How can a small protein cover exposed hydrophobic side chains while also satisfying a strand's backbone and accommodating nearby acidic groups? That is the problem posed by this site on the target, a cation efflux protein cytoplasmic domain-containing protein.

Target sequence: MPQALNAYPEINGVYDMVMHNYGPDSYTGSVHIEVDDTISADQLDELLRQVSVDVYKKHDVILTDIGVYSTNTKDPAAVEARERVRRIVMSNKNVLQMHGFYINREKKTLRFDAVISFDEKDRPALFEKIREQIQEEFPDYELQIAMDTDFLEE

Starting minibinder: RRPTFDDMIEYALKIMRRFNLPIARVPSPEDQYIAIPPSQGDLDPADFESDDFVAYISGGYIIVRPR

Predicted structure:
């Protein structure tokens, strides 16, 4: 039973699932998976295909899109940066989660998604506060960050 | 037990079938909710309440969460 929860040992996390009903018993979905930056293109291709087949077999859901978040594991400075950013982000009330962190020290770019509770009165203002906090800590970086909210507008 | 990828899918399917929704979004296995935008018509949070779910308005959205 515990092994069923880890049927894909290459997957570190699953996020941002969106499901669509396009007609009688016709469900499609999209999702993001998180993998280590050590995964090869061949390994990733096989993983994505297997996940799609397994989800279809188990749930009758066609995954039309599987996004990939790559986790820095090879660079200790990047691992340390992730923990610094996580502490700052999670210190804010009404922030539920941070995921999809990636830092590119050569290009000076930093990416993550923050999940902000709908209990927050002014979610855009909180998000901008977080952006300012991270920019102060990483002043020469281009921030590629987003508020990960449930948008049913699509 | 800890929520899994399969639990995420099962939760989404349950909500979409129960409330006849064309779309559902689940951010992660550990924080499952659905946000229904105000453009979905004149909906009442009470219509989404059940033994299994709570519903409330936040930021103009109807939020449906497990109890």
């Amino acid at each position: 039973m515990p092994q069923a929860l880890n049927a894909y040992p290459e997957i570190n996390g699953v996020y941002d699932m969106v499901m669509h009903n396009y007609g009688p018993d016709s469900y499609t979905g999209s999702v993001h998976i998180e993998v280590d930056d050590t995964i090869s293109a061949d390994q990733l291709d096989e993983l994505l295909r297997q996940v799609s087949v397994d989800v279809y077999k188990k749930h009758d859901v066609i995954l039309t899109d599987i996004g990939v978040y790559s986790t820095n594991t090879k660079d200790p400075a990047a691992v340390e940066a992730r923990e610094r950013v996580r502490r700052i982000v999670m210190s804010n009330k009404n922030v539920l989660q941070m995921h999809g962190f990636y830092i590119n020290r050569e290009k000076k770019t930093l990416r993550f998604d923050a999940v902000i509770s709908f209990d927050e009165k002014d979610r855009p203002a909180l998000f901008e506060k977080i952006r300012e906090q991270i920019q102060e800590e990483f002043p020469d970086y281009e921030l590629q960050i987003a508020m990960d909210t449930d948008f049913l507008e699509e | 037990r800890r929520p899994t990828f399969d639990d995420m899918i099962e939760y989404a399917l349950k909500i979409m079938r129960r409330f006849n929704l064309p779309i559902a979004r689940v951010p992660s296995p550990e924080d499952q909710y659905i946000a229904i935008p105000p453009s979905q018509g004149d909906l009442d949070p009470a219509d989404f309440e059940s033994d299994d779910f709570v519903a409330y308005i936040s930021g103009g959205y109807i939020i449906v969460r497990p109890r």

All structures and changes in binding described here are computed predictions, unconfirmed by measurement. Each variant is made from the best design so far, called the working design, and compared with it.

## Variant 1

Problem: Does Pro27Glu, in the binder's first strand, reduce predicted binding?

Solution: No, it increases it, and Glu27 joins the working design. Like proline, glutamate hydrogen-bonds to the backbone of target Asp16, although its charge sits unfavorably near target Asp16 and Asp148. Binder Arg25 gains a salt bridge to that Asp148. The benefit may come from freeing the strand of proline's rigid ring.

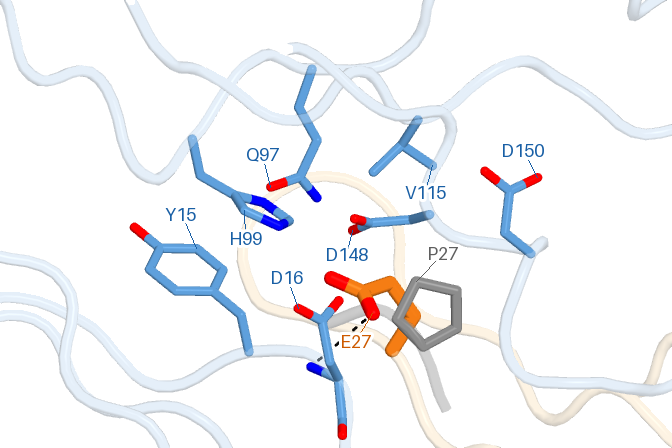
Pro27Glu near target Asp16 and Asp148, with the old side chain gray, the new one orange and target residues blue. These views use one predicted model apiece and draw its polar contacts as dashes; some don't hold up in repeat predictions, and the text doesn't count them.

## Variant 2

Problem: Assess whether Leu13Glu + Leu21Trp + Ile23Leu damages binding.

Solution: It does; predicted binding suffers greatly, and the binder cannot be placed reliably. Its helical Leu13 had nestled among target Met19, Tyr27, His59 and Val61, and its Ile23 against target Val18 and His20. Burying a charge at position 13 is a plausible cost, but the mutations cannot be separated.

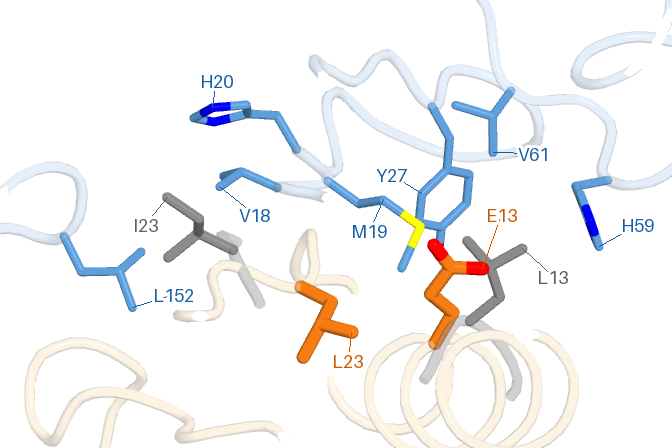
Leu13Glu + Ile23Leu laid onto the earlier pose, near target Val18, Met19 and Tyr27.

## Variant 3

Problem: Does Ala35Asp, in the second strand, leave binding better or worse?

Solution: Neither; predicted binding looks about equal, and the mutation is not kept. Alanine's contact with target Phe118 disappears, while binder Pro37 meets target Leu152, perhaps compensating.

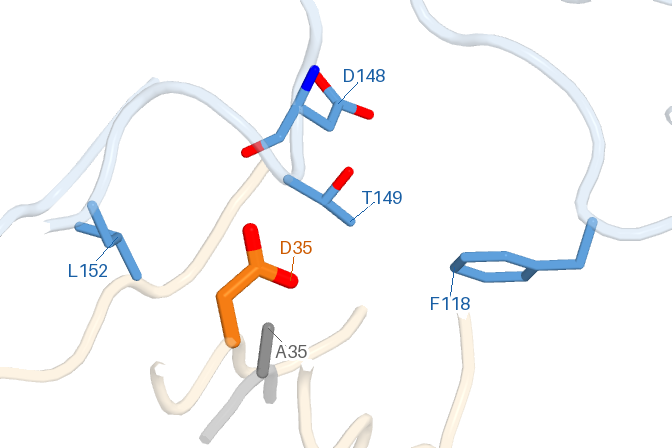
Ala35Asp with target Phe118 and Leu152.

## Variant 4

Problem: If Phe5Leu + Val26Tyr + Gly59Ile were made, would binding suffer?

Solution: Yes, predicted binding would suffer severely. The binder shifts, and its positions 26 and 59 lose their backbone hydrogen bonds to target Met17 and Phe118, respectively. Binder Leu5 still reaches target Val14. The bulkier tyrosine or isoleucine may not fit where the backbones meet.

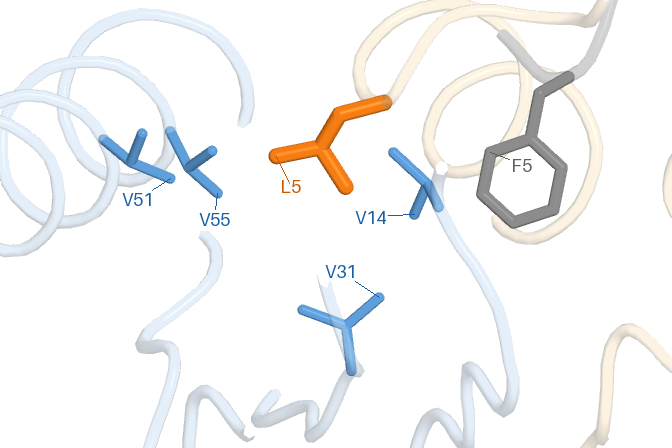
Phe5Leu near target Val14 and Val31, with the old binder laid onto the new pose.

## Variant 5

Problem: Does Ile9Leu + Met16Thr + Asp31Trp reduce binding?

Solution: Yes, it is predicted to. Binder positions 9 and 31 keep their partners. On the helix, however, Met16 had spanned target Met19, His20 and Tyr27, whereas threonine reaches only Tyr27. Its new hydrogen bond there may not repay the lost coverage, though the other mutations could contribute.

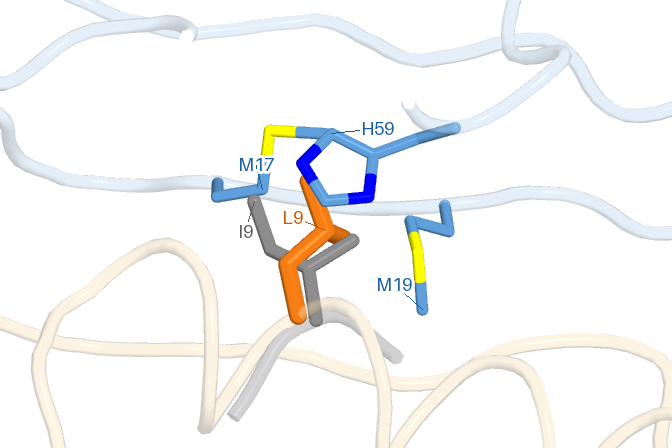
Ile9Leu with target Met17, Met19 and His59.

## Variant 6

Problem: Assess whether Glu27Ile damages binding.

Solution: It doesn't; computed binding is stable, and Glu27 stays. Isoleucine only grazes target Asp16 and Val115, giving up a hydrogen bond but also removing a crowded negative charge. Glutamate itself therefore seems inessential.

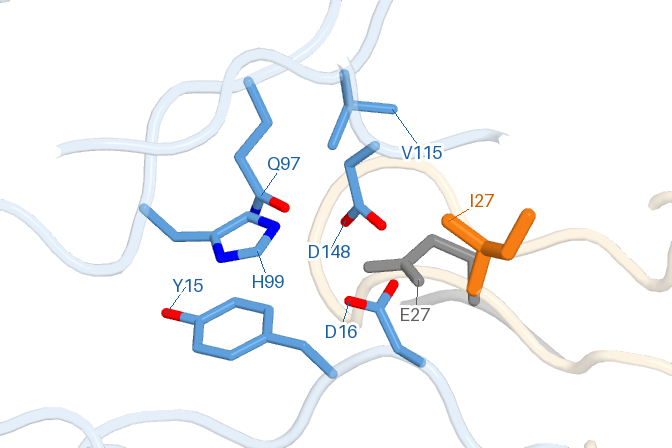
Glu27Ile with target Asp16, Val115 and Asp148.

## Variant 7

Problem: Is binding better or worse with the loop mutation Asp31Asn?

Solution: Neither; the prediction is about equal, so the working design stands. Both side chains rest against target Leu96, a contact with no evident need for charge.

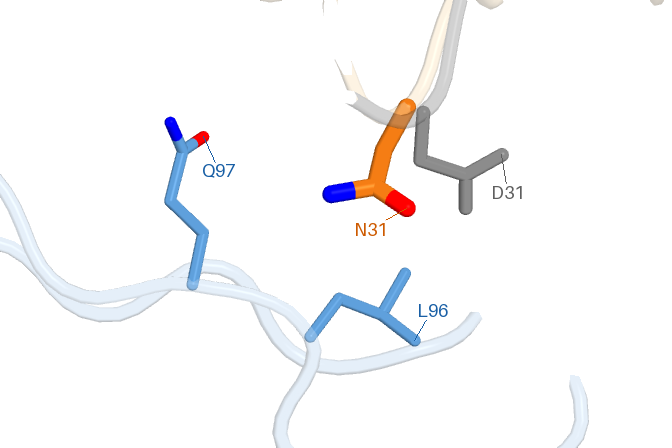
Asp31Asn with target Leu96 and Gln97.

## Variant 8

Problem: If Arg2Trp + Leu13Ile + Ser58Met were made, would binding suffer?

Solution: Yes, modelled binding would suffer. Binder Ile13 keeps target Met19 and Tyr27 but loses His59 and Val61, perhaps because it branches closer to the backbone. Binder Met58 trades serine's hydrogen bonds to target Asp119 for contact with Phe118. Either change could matter; binder position 2 has no lasting contact before or after.

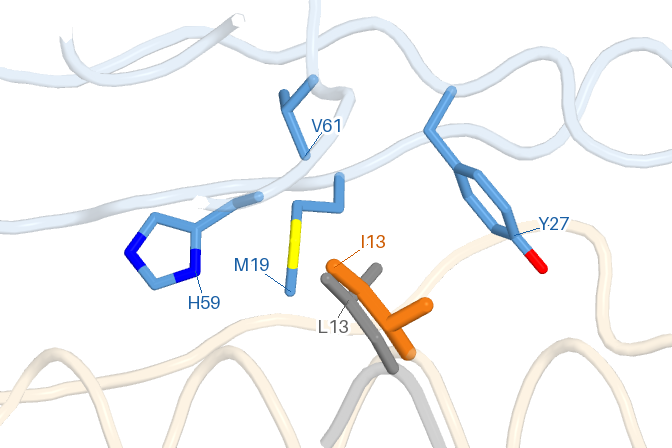
Leu13Ile with target Met19, Tyr27, His59 and Val61.

## Variant 9

Problem: Does Ala24Glu + Arg25Lys + Asp31Thr reduce binding?

Solution: Yes, predicted binding falls sharply. Binder Arg25 had formed salt bridges with target Asp16 and Asp148 and lain against Val18, Phe151 and Leu152; lysine keeps none of these. Target Met19 now pairs with the backbone of binder Ile23 instead of Ala24, suggesting that the strand slips out of register. Binder Thr31 still touches target Leu96.

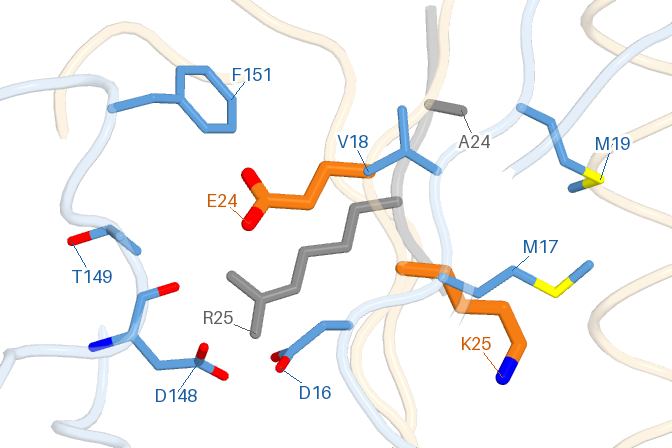
Ala24Glu + Arg25Lys with target Asp16, Met17, Met19 and Asp148.

## Variant 10

Problem: Assess whether Glu27Ala damages binding.

Solution: It doesn't; predicted binding holds, although alanine makes no persistent target contact. Glu27 is retained, but its equivalence to alanine and isoleucine suggests that the earlier gain comes from removing proline.

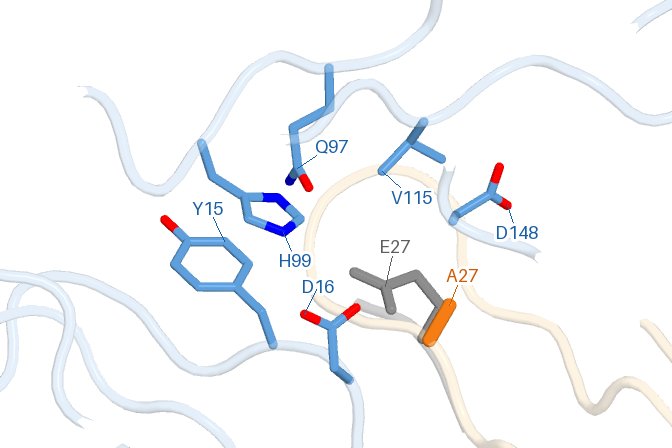
Glu27Ala with target Asp16, Val115 and Asp148.

## Variant 11

Problem: Does Leu13Pro + Ile23Ser + Glu27Asp leave binding better or worse?

Solution: Far worse, by prediction. Binder Pro13 loses target His59 and Val61 and probably distorts the helix. Binder Ser23 loses target Val18, while binder Asp27 stays near the target's acids without glutamate's hydrogen bond. All three may contribute.

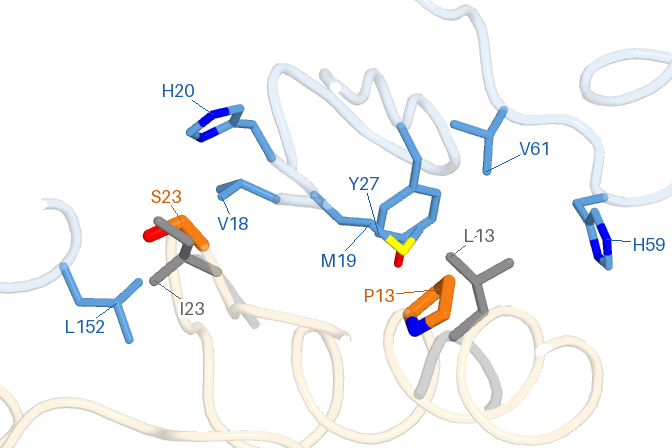
Leu13Pro + Ile23Ser with target Val18, His20, His59 and Val61.

## Variant 12

Problem: If Phe5Ile + Val26Ile + Tyr33Phe were made, would binding suffer?

Solution: No, predicted binding would actually improve, and all three enter the working design. Binder Ile26 preserves backbone pairing with target Met17 and now also packs against it. Binder Phe33, lacking tyrosine's hydroxyl, touches target Leu96 and Val115 as well as Phe118. Binder Ile5 keeps target Leu5 and Val14 but leaves Met17. A better hydrophobic fit is a likely explanation, with credit belonging to the set.

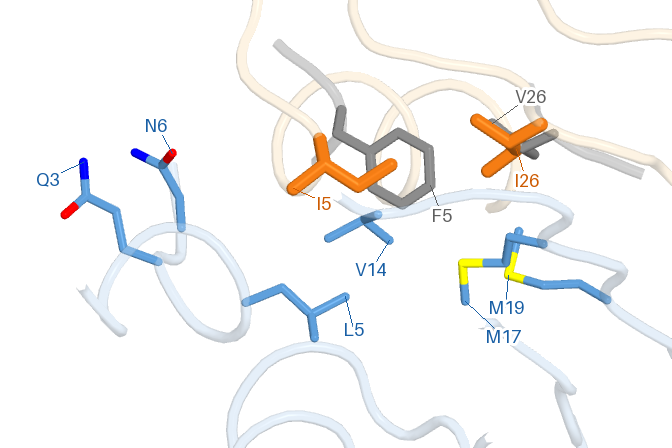
Phe5Ile + Val26Ile with target Leu5, Val14 and Met17.

## Variant 13

Problem: Does Ser58Asp, in the third strand, reduce binding?

Solution: Yes, it reduces computed binding. Serine's hydrogen bond to target Asp119 gives way to an encounter between negative charges, which probably repel. Binder Phe33 also loses target Leu96 and Val115.

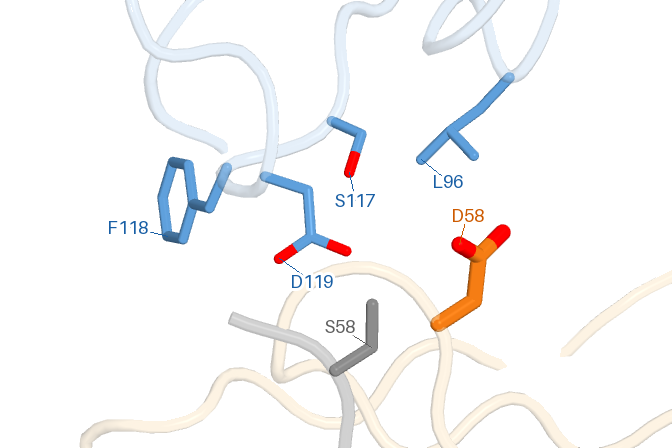
Ser58Asp with target Phe118 and Asp119.

## Variant 14

Problem: Assess whether Ala35Leu + Pro38Lys + Ser58Asp damages binding.

Solution: It does; predicted binding suffers. Binder Asp58 finds a hydrogen bond to target Ser117 but remains near Asp119. Binder position 35 moves from target Phe118 to Phe151, and binder Lys38 finds no stable partner. The additions apparently fail to offset the aspartate.

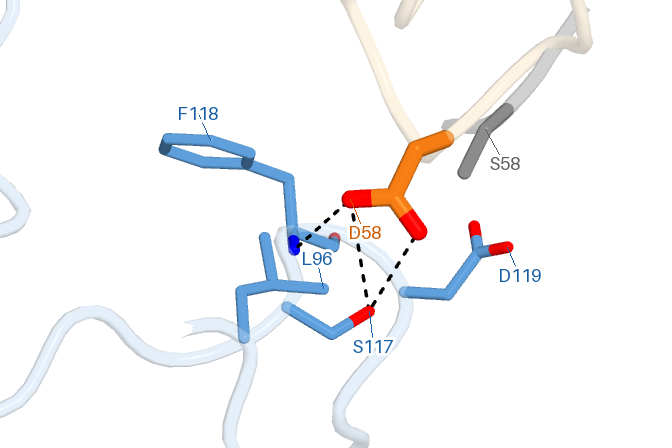
Ser58Asp with target Ser117 and Asp119.

## Variant 15

Problem: Is binding better or worse with Ala12Leu + Glu30Lys + Ile63Met?

Solution: It is predicted to be much worse. The binder's loop residue Glu30 had formed a salt bridge with target Arg86; lysine puts a positive charge there instead. Binder Met63 loses isoleucine's contact with target Phe118. These losses may outweigh the closer packing of binder Leu12 against target Met19.

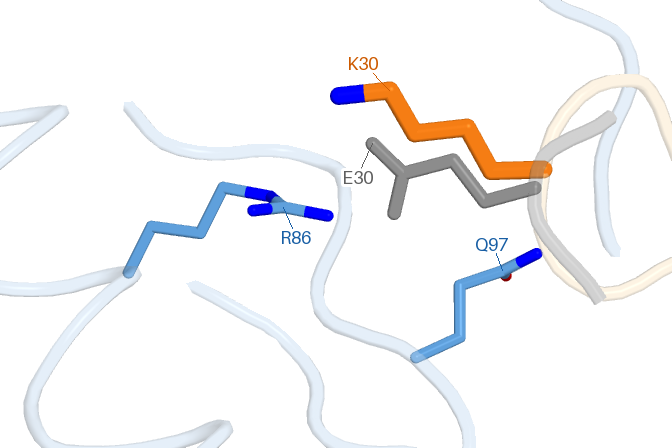
Glu30Lys with target Arg86 and Gln97.

## Variant 16

Problem: If Asn20Asp + Glu30Asp + Gly60Asp were made, all in loops, would binding suffer?

Solution: Yes, predicted binding would suffer greatly. Binder Asp20 loses the hydrogen bond to target Asn21, and binder Asp30, perhaps too short, loses the salt bridge to target Arg86. Contacts reveal nothing about binder position 60, though replacing glycine could strain its loop.

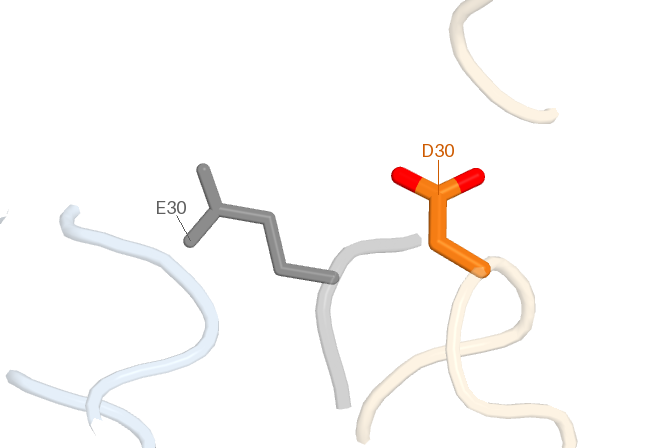
Glu30Asp with the old binder laid onto the new pose and no target residue near enough to draw.

## What the target wants

The best design is variant 12, carrying Phe5Ile + Val26Ile + Pro27Glu + Tyr33Phe. It has a confidently modelled interface and is predicted to bind far better than the start.

Final sequence: RRPTIDDMIEYALKIMRRFNLPIARIESPEDQFIAIPPSQGDLDPADFESDDFVAYISGGYIIVRPR

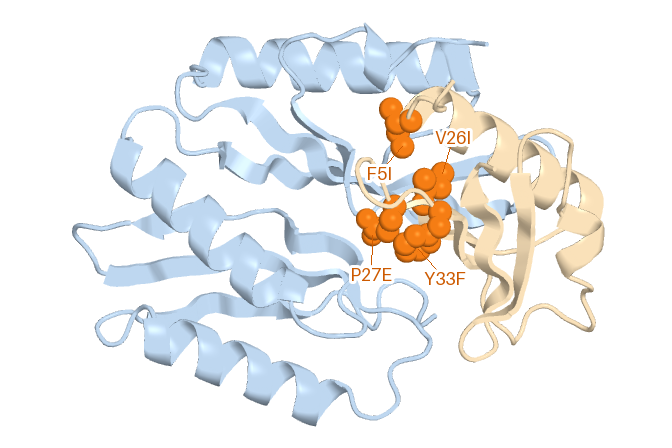
The final complex, with the target pale blue, the binder pale orange and side chains differing from the start as orange spheres.

The predictions favor a binder whose positions 22, 24 and 26 pair with the backbone of target Asn21, Met19 and Met17. Hydrophobic side chains surround this pairing: isoleucines at binder positions 5, 9, 23 and 26, leucine at 13 and a long methionine at 16. Binder Phe33, Tyr61 and Ile63 cover a second patch around target Phe118. At the edges, the favored choices are serine at 58 to hydrogen-bond with target Asp119, and glutamate at 30 to reach target Arg86.

Binder position 27 accepts glutamate, isoleucine or alanine, while 31 tolerates asparagine and 35 aspartate. Single mutations argue against proline at 27 and aspartate at 58. Less certainly, because the mutations come in groups, the predictions disfavor glutamate, proline or isoleucine at 13, lysine or aspartate at 30, and changes at 24 to 26 that disturb the strand pairing.